# Nanobody substitutions against Arabidopsis GEK1

The target is GEK1, a D-aminoacyl-tRNA deacylase from Arabidopsis thaliana. The site consists mostly of loops and mixes histidines with charged, polar and nonpolar side chains.

Target sequence: MVTLIVATTADPASINPAAALLAMPGWTAGPILPPDIKSFSNKQTRVIQHDRSIVKEDDLDLRWEEATGEVVDEVIFLSRHTAVSNRPALTVHPIGVLHLKDGESPPQGGKPGWAALPSTRIGPWFRLLKKMAEAHGLVPEFEITLEATHHGPITNKPTMFLEIGSTEEYWKRQDAAQVMALLMWEGLGLGGSEEVGKWKSETGKRKVLLGIGGGHYAPRHMDIALKDDIWVGHLLSGYSLPMEDPTQTKTTPGENYIGGNWRQSIKAAFEATKASFPGGEILAHLDHKSFKGWQKKAITEFLAEESINVGKPNDFT

Starting nanobody (VHH, 123 residues): EVQLVESGGGLVQPGGSLRLSCAASGFTFSNYEMSWVRQAPGKGLEWVAVIYSGGSETDYVDSVKGRFTISRDNAKKSLYLQMNSLRAEDTAVYYCARMTEYWDSGYYGMDVRGQGTLVTVSS

Predicted starting complex, target first:
């Protein structure tokens, strides 16, 4: 079983970290995936380089298996980050498209109502990236942050994105690319050290964060993710939790029905998180300030109905 | 300052055609995926089409596939939407949008900031 790292030559924030990693010892040329995707191998790690939009190349894990016979264990995407603020950032996040209904086409890849299996490395690698960025003088210039779950492509194995942002000047930064390469080198144990962030069924009942609410950079959830030994699943920003204002809909007398896709979003994110962390203790953490009273009540009641445990920051130990 | 200026809307009969344009400025146009979104009377924004920065890749909402074609001219910093076989349900204000991962308004993942251009499909 192999780790598949995906880069695109169309994006300097993608290809530069991949090139920096490939400059380290132990790489050999691998097979060419149809149509003309180059690959490289080092131990249990495979790097592929295509030339298309990184969010539109679906099923690369299955396509690798079909072409090579090797089963993919996880997928790591290298990408640029864009933001209207233009502030520099190094980011880590899971993927999914939870706000769209069946029949809607997602412009940034994926499929409606879907959450990919989150990589188990998201929490541990976020913490490692922060330490490496600090040690290499990138902080405070670059903000080191998680992002809430968003976009594609479609994958079938645990997935995460590693990103450099937020403008062309920063996408091209070689010192940031080197830090991302070092993260992958150390995190995958390619230099001979123990790898970081792999989940085993024998890991026991470790705490796994399921973030509910908040903004795109998940500020309330990041305080929890910075704690030692905390694992991170999906992070649902407010845009993944569409809730219809009850003053806009009729309700049956004596019932509080709240429309919108928010139930399906939470359930999809929870089930994907559960699947990535067998035996883990998943705790939903609510960013209370991001919800009105009627929203918080509805979410809390739904979590109870689904037997999804709620965690306060101190419950993550 | 980022600006997006839409034009080319008008009144057209069912089955007719229109070509929308969007003039972009204040950012490196060729670095961004661009979309058209629309807002029918009394409705929310609906994504219509995207063209990716990597070249010829495009995608469309199912209701316009085969009828609408998105295109771009990076030298002119311009985005286009060719609309053929127009239907009454295509009546909307059409906006162009810069796609982004961090946004603070408009449609999910979209930087919508222009006035839009009105398309009315009516007998």
């Amino acid at each position: 079983m192999v780790t598949l790292i995906v880069a695109t030559t169309a994006d300097p924030a993608s290809i530069n970290p991949a090139a920096a990693l490939l400059a380290m010892p132990g790489w050999t040329a691998g097979p060419i995936l149809p149509p003309d995707i180059k690959s490289f191998s080092n131990k249990q790690t495979r790097v592929i380089q295509h030339d298309r939009s990184i969010v539109k190349e679906d099923d690369l894990d299955l396509r690798w298996e079909e072409a090579t016979g090797e089963v993919v264990d996880e997928v790591i995407f290298l990408s640029r980050h864009t933001a209207v603020s233009n502030r520099p950032a190094l980011t880590v996040h899971p993927i999914g498209v939870l706000h769209l209904k069946d029949g809607e086409s997602p412009p940034q890849g994926g499929k409606p109502g879907w959450a990919a299996l989150p990589s188990t490395r998201i929490g541990p690698w976020f913490r490692l990236l922060k330490k490496m960025a600090e040690a290499h003088g990138l902080v405070p210039e670059f903000e080191i942050t998680l992002e809430a779950t968003h976009h594609g492509p479609i994958t079938n194995k645990p997935t995460m994105f590693l990103e450099i942002g937020s403008t062309e000047e920063y996408w091209k930064r070689q010192d940031a690319a080197q830090v991302m390469a070092l993260l992958m080198w150390e995190g995958l144990g390619l230099g001979g050290s123990e790898e970081v962030g792999k989940w085993k069924s024998e890991t026991g009942k470790r705490k796994v964060l399921l973030g509910i609410g908040g903004g795109h950079y998940a500020p309330r959830h990041m305080d929890i993710a910075l704690k030692d030994d905390i694992w991170v699943g999906h992070l649902l920003s407010g845009y993944s939790l569409p809730m219809e204002d009850p003053t806009q809909t009729k309700t049956t007398p004596g019932e509080n029905y709240i429309g919108g896709n928010w139930r399906q979003s939470i359930k999809a994110a929870f089930e994907a998180t559960k699947a990535s962390f067998p035996g883990g203790e998943i705790l939903a953490h609510l960013d209370h300030k991001s919800f009105k009273g009627w929203q918080k009540k509805a979410i809390t009641e739904f979590l109870a109905e689904e037997s999804i445990n709620v965690g306060k920051p101190n419950d993550f130990t | 300052e980022v600006q997006l200026v839409e034009s080319g809307g008008g009144l057209v009969q069912p089955g007719g055609s229109l070509r929308l344009s969007c003039a972009a400025s204040g950012f490196t146009f060729s670095n961004y995926e661009m979309s058209w979104v629309r807002q029918a009377p009394g409705k929310g924004l609906e994504w219509v089409a995207v063209i990716y920065s990597g070249g010829s890749e495009t995608d469309y909402v199912d209701s316009v596939k085969g009828r609408f074609t998105i295109s771009r001219d990076n030298a002119k910093k311009s985005l286009y939407l060719q609309m053929n076989s127009l239907r009454a349900e295509d009546t909307a204000v059409y906006y162009c949008a810069r796609m982004t991962e961090y946004w603070d308004s408009g449609y999910y993942g979209m930087d919508v900031r222009g006035q839009g251009t009105l398309v009315t499909v009516s007998s």

Every structure and outcome here is computed, and none is measured. Numbering runs sequentially along each chain, without an antibody scheme. Each mutant derives from the incumbent, the best design so far, and is compared with it.

## Mutant 1

Asparagine goes in place of Tyr102 in CDR3. The starting design has no reliable pose, so the tyrosine's contacts are unknown.

Predicted binding is greatly improved, and this mutant becomes the incumbent. Asn102 rests against target Ala83 and His216, suggesting that a compact polar side chain fits between these loops better than a bulky ring.

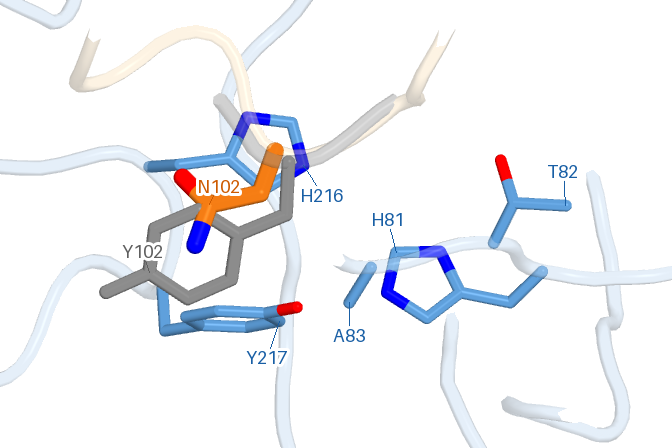
Asparagine (orange) in place of Tyr102 (gray), with target residues including Ala83 and His216 in blue. The close-ups each come from a single predicted structure, whose polar contacts are dashed; the text goes by what most predictions agree on, which may be fewer bonds.

## Mutant 2

Histidine goes in place of Glu57 in CDR2, and lysine in place of Asn102. Glu57 forms a salt bridge with target Arg52 and hydrogen-bonds to the backbone of target Ser53; Asn102 contacts target Ala83 and His216.

The pair is predicted to impair binding severely and is dropped. No dependable pose emerges. Losing the salt bridge or crowding position 102 with a long cation could each be responsible.

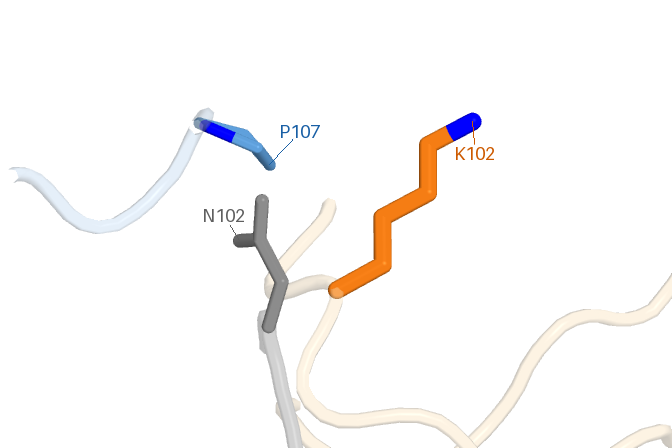
Lysine in place of Asn102, with target Pro107 and the old binder overlaid on the new pose.

## Mutant 3

CDR3 takes isoleucine in place of Thr100, aspartate in place of Asn102 and tyrosine in place of Ser105. Thr100 grazes target Thr82 and Val84, Asn102 meets target Ala83 and His216, and Ser105 has no consistent partner.

The mutant underperforms badly in silico, and the incumbent stays. The model cannot place it reliably, and no single substitution can be blamed.

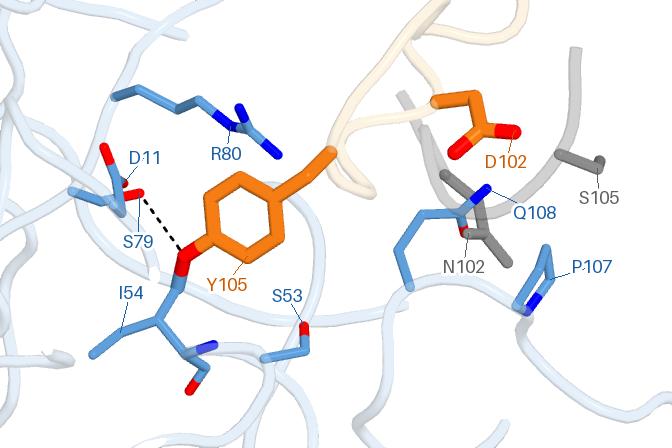
Tyrosine in place of Ser105 and aspartate in place of Asn102, with target Arg80, Pro107 and Gln108 and the old binder overlaid on the new pose.

## Mutant 4

Asparagine goes in place of Ser53 in CDR2, and glutamine in place of Thr100. Ser53 lightly touches target Arg80, as Thr100 does target Thr82 and Val84.

Predicted binding is reduced, so neither is kept. Asn53 adds faint contact with target Ala10, and Gln100 with target Ala83 and Gln108. Binder Glu57, however, loses its salt bridge to target Arg52 and sits near the target's own Glu57. That electrostatic cost may outweigh the gains.

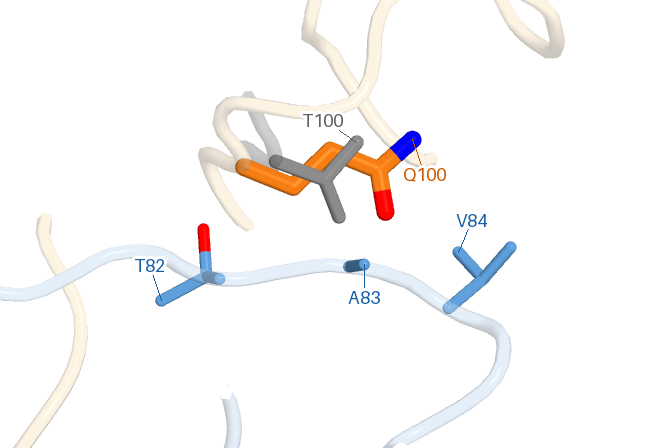
Glutamine in place of Thr100, with target Thr82, Ala83 and Val84.

## Mutant 5

This mutant carries aspartate in place of Asn102 and phenylalanine in place of Ser105. Asn102 lies against target Ala83 and His216, while Ser105 makes no lasting contact.

The pair is predicted to strengthen binding greatly and is carried forward. Asp102 keeps the old contacts, adds target Val84 and Tyr217, and hydrogen-bonds to the Val84 backbone. Phe105 also covers that valine. A carboxylate suits a backbone amide and a ring suits a nonpolar side chain, so either may contribute. Evidently Asp102, also present in mutant 3, is not harmful in every setting.

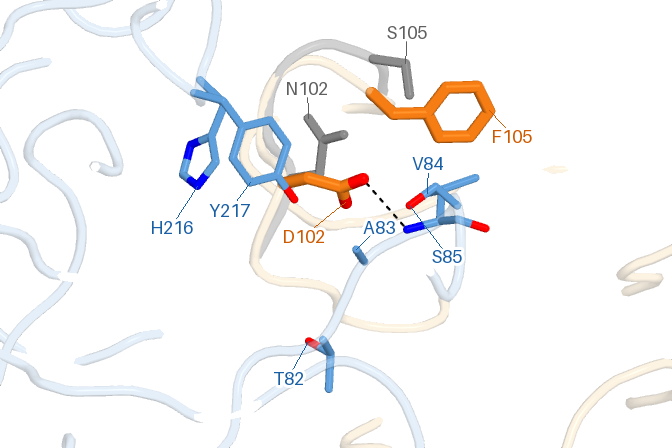
Aspartate in place of Asn102 and phenylalanine in place of Ser105, with target Ala83, Val84, His216 and Tyr217.

## Mutant 6

Serine goes in place of both Glu101 and Trp103 in CDR3. Glu101 hydrogen-bonds to target His81 and, through its backbone, to target Thr82 and His216. Trp103 nestles among target His99, Gln108, His150, His151 and Tyr239.

By the model, this mutant is far less likely to bind, and it is discarded. The pose shifts: Ser101 meets target His150 and Tyr239, and the Ser103 backbone bonds to target Gln108. Serines are probably too small to replace the indole's broad surface and the glutamate's reach.

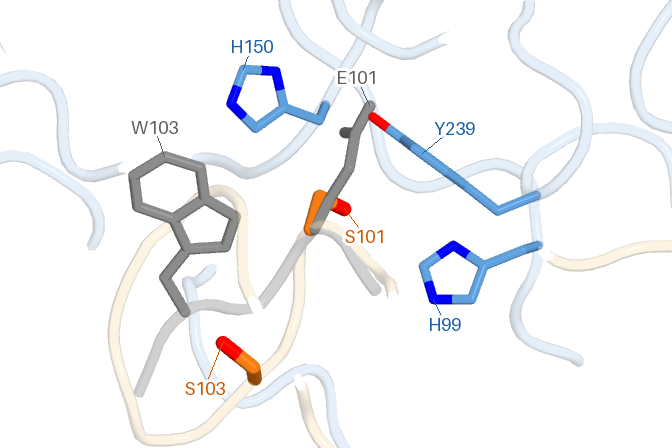
Serine in place of Glu101 and Trp103, with target His99, His150 and Tyr239 and the old binder overlaid on the new pose.

## Mutant 7

CDR3 takes tyrosine in place of Phe105 and alanine in place of Gly109. Phe105 leans on target Val84, and Gly109 brushes target Gln108.

Predicted binding is sharply reduced, and the incumbent stands. The mutant has no trustworthy pose. The loop may need glycine's small size or flexibility, though the two effects are not separated.

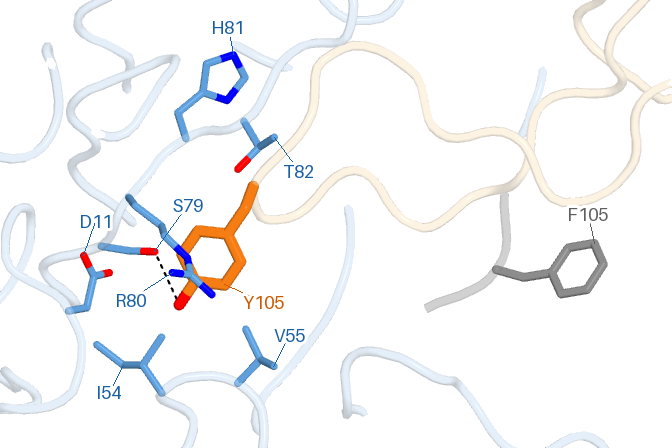
Tyrosine in place of Phe105, with target Arg80, His81 and Thr82 and the old binder overlaid on the new pose.

## Mutant 8

Tyrosine goes in place of Trp103, and tryptophan in place of Phe105. Trp103 occupies the target's histidine-rich patch, and Phe105 covers target Val84.

The pair is predicted to weaken binding and is set aside. Tyr103 hydrogen-bonds to target Gln108 and retains target His150 and Tyr239, but loses His99 and His151. Trp105 still reaches only the valine. The smaller ring at 103 is the likelier cost.

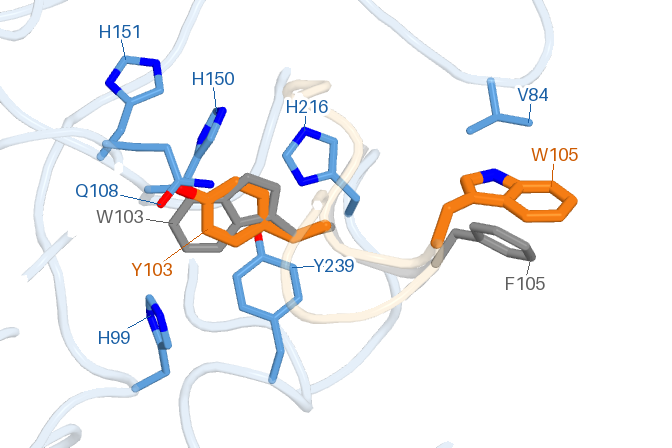
Tyrosine in place of Trp103 and tryptophan in place of Phe105, with target Val84, His99, Gln108, His150 and Tyr239.

## Mutant 9

The substitutions are aspartate in place of Asn31 in CDR1, tyrosine in place of Asp59 in CDR2, and glutamine in place of Thr100. Asn31 hydrogen-bonds to target Arg80 and Glu168 and touches target Trp171. Asp59 pairs with target Lys56, and Thr100 rests on target Thr82 and Ala83.

The mutant underperforms heavily in silico and is dropped. Without a reliable pose the cause is uncertain, but Asp31 could repel target Glu168, and Tyr59 cannot keep the salt bridge.

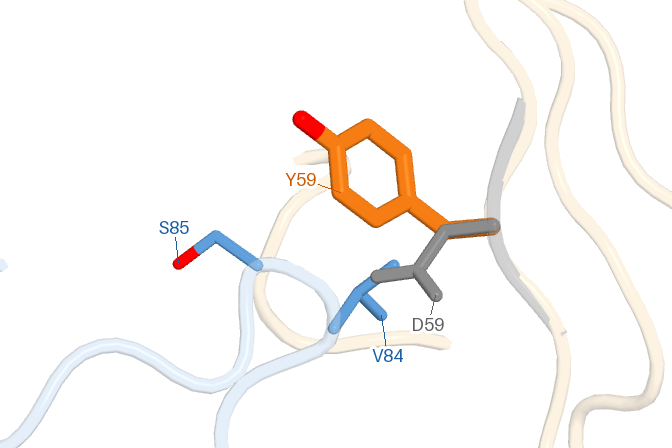
Tyrosine in place of Asp59, with target Val84 and Ser85 and the old binder overlaid on the new pose.

## Mutant 10

CDR2 takes threonine in place of Ser53 and lysine in place of Ser56, while CDR3 takes tyrosine in place of Phe105. Ser53 grazes target Arg80, Ser56 has no regular partner, and Phe105 contacts target Val84.

The set is predicted to improve binding and gives the new incumbent. The substituted positions keep their contact patterns, while binder Glu57 gains a hydrogen bond to target Ser53, perhaps through a subtle adjustment of CDR2. Tyr105 is tolerated here, which casts suspicion on Ala109 in mutant 7.

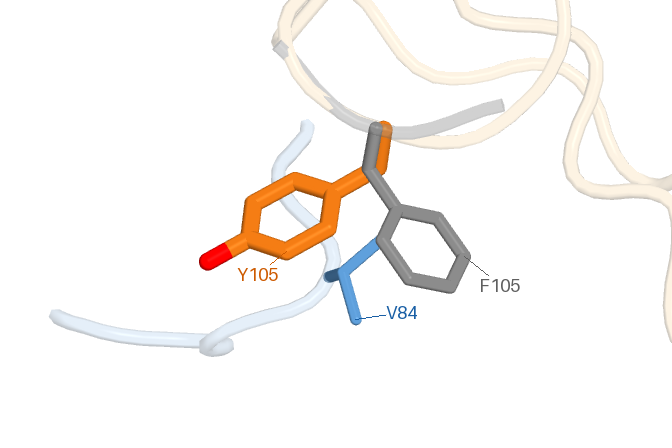
Tyrosine in place of Phe105, with target Val84.

## Mutant 11

Leucine goes in place of Tyr108 in CDR3. The tyrosine lies against target His99 and Tyr239, and its backbone hydrogen-bonds to target Gln108.

Predicted binding is greatly reduced, so Tyr108 stays. Leucine touches the same rings but loses the hydrogen bond. Despite new contacts elsewhere, binder Glu57 loses a bond to target Ser53, and binder Thr100 and Asp102 lose packing against target Ala83 and His216, respectively. The flat ring may help seat the whole loop.

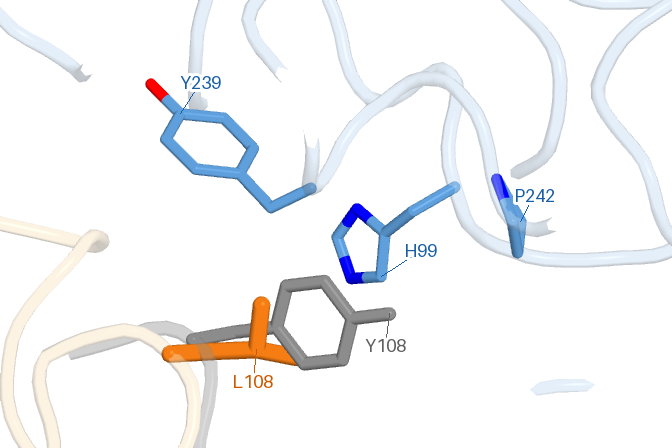
Leucine in place of Tyr108, with target His99, Tyr239 and Pro242.

## Mutant 12

Glutamine goes in place of binder Lys56, which has no persistent contact with the target.

By the model, the mutant is much less likely to bind, and lysine is retained. No convincing pose remains, which the contacts do not explain. An indirect charge or conformational effect is possible, although earlier designs dock with neutral serine here.

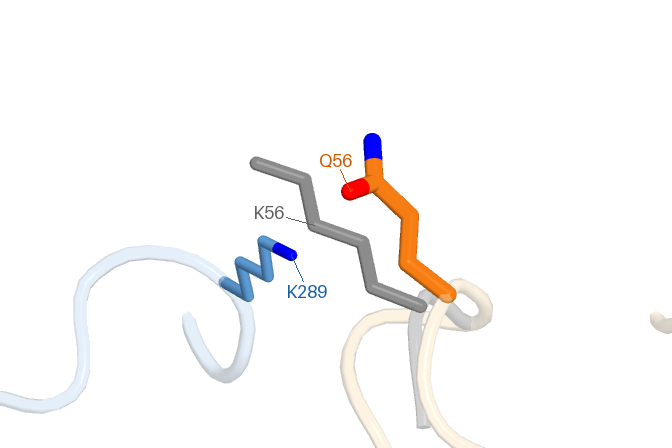
Glutamine in place of Lys56, with target Lys289 and the old binder overlaid on the new pose.

## Mutant 13

Histidine goes in place of Glu101. The glutamate bonds to target His81, Thr82 and His216, but lies near the like charges of target Glu147 and Glu163.

The substitution is predicted to impair binding and is not kept. His101 preserves the backbone bonds and adds bonds to target Arg80 and His150, but loses target His81. Binder Thr100, Asp102 and Tyr108 also shed contacts. Glutamate's fit apparently matters more than relief from repulsion.

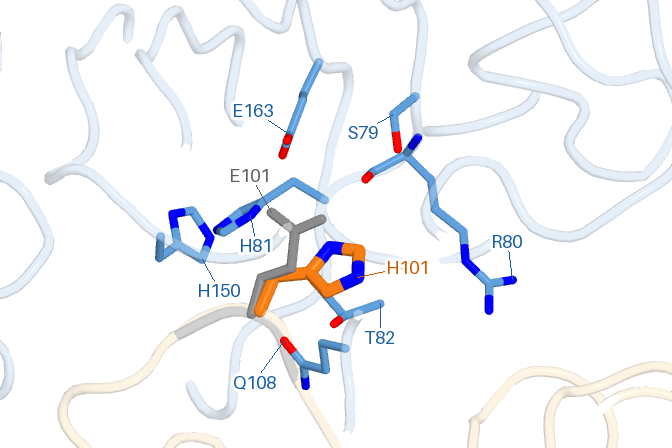
Histidine in place of Glu101, with target Arg80, His81, Thr82, His150 and Glu163.

## Mutant 14

Valine goes in place of Thr53, and phenylalanine in place of Tyr105. Thr53 skims target Arg80, and Tyr105 sits on target Val84.

Predicted binding is essentially unchanged, and the incumbent remains. Both contacts persist, suggesting that neither hydroxyl matters much.

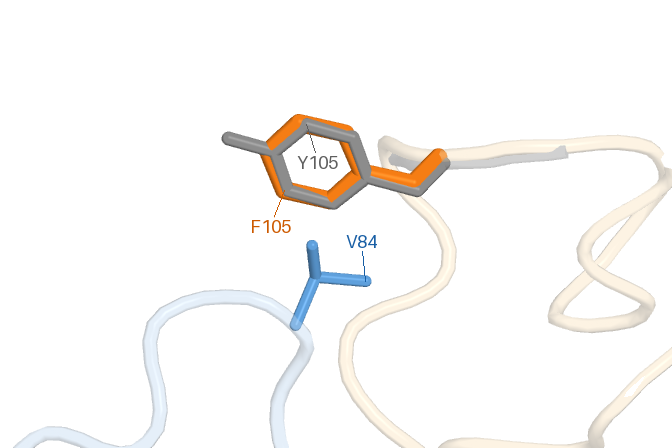
Phenylalanine in place of Tyr105, with target Val84.

## The resulting design

The best design overall is mutant 10. Relative to the start, it has threonine in place of Ser53, lysine in place of Ser56, aspartate in place of Tyr102 and tyrosine in place of Ser105. Its predicted binding is greatly improved, and its interface is modelled with confidence.

Final sequence: EVQLVESGGGLVQPGGSLRLSCAASGFTFSNYEMSWVRQAPGKGLEWVAVIYTGGKETDYVDSVKGRFTISRDNAKKSLYLQMNSLRAEDTAVYYCARMTEDWDYGYYGMDVRGQGTLVTVSS

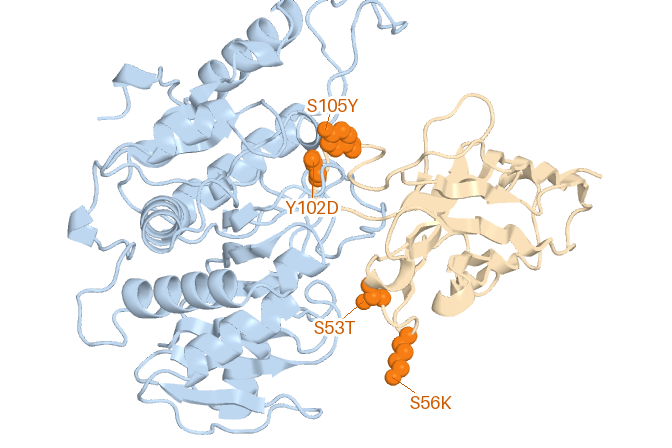
The final complex, with the target pale blue, the binder pale orange and side chains that differ from the start as orange spheres.

## What GEK1 wants from a binder

The predictions favor an interface centred on CDR3. It places glutamate at 101 against target His81, a compact aspartate at 102 beside target Ala83 and His216, tryptophan at 103 across the histidine-rich patch, and tyrosine at 108 against target His99 and Tyr239. At 105, either phenylalanine or tyrosine can cover target Val84.

Around this core, the favored designs pair binder Glu33, Glu57 and Asp59 with target Arg80, Arg52 and Lys56, respectively, and keep neutral Asn31 beside target Glu168. Lysine is preferred to glutamine at binder position 56, for unclear reasons.

Single substitutions argue against leucine at 108 and histidine at 101. With less certainty, combined substitutions argue against shrinking Trp103, putting lysine at 102, enlarging Thr100 or Gly109, and removing the CDR2 salt bridges.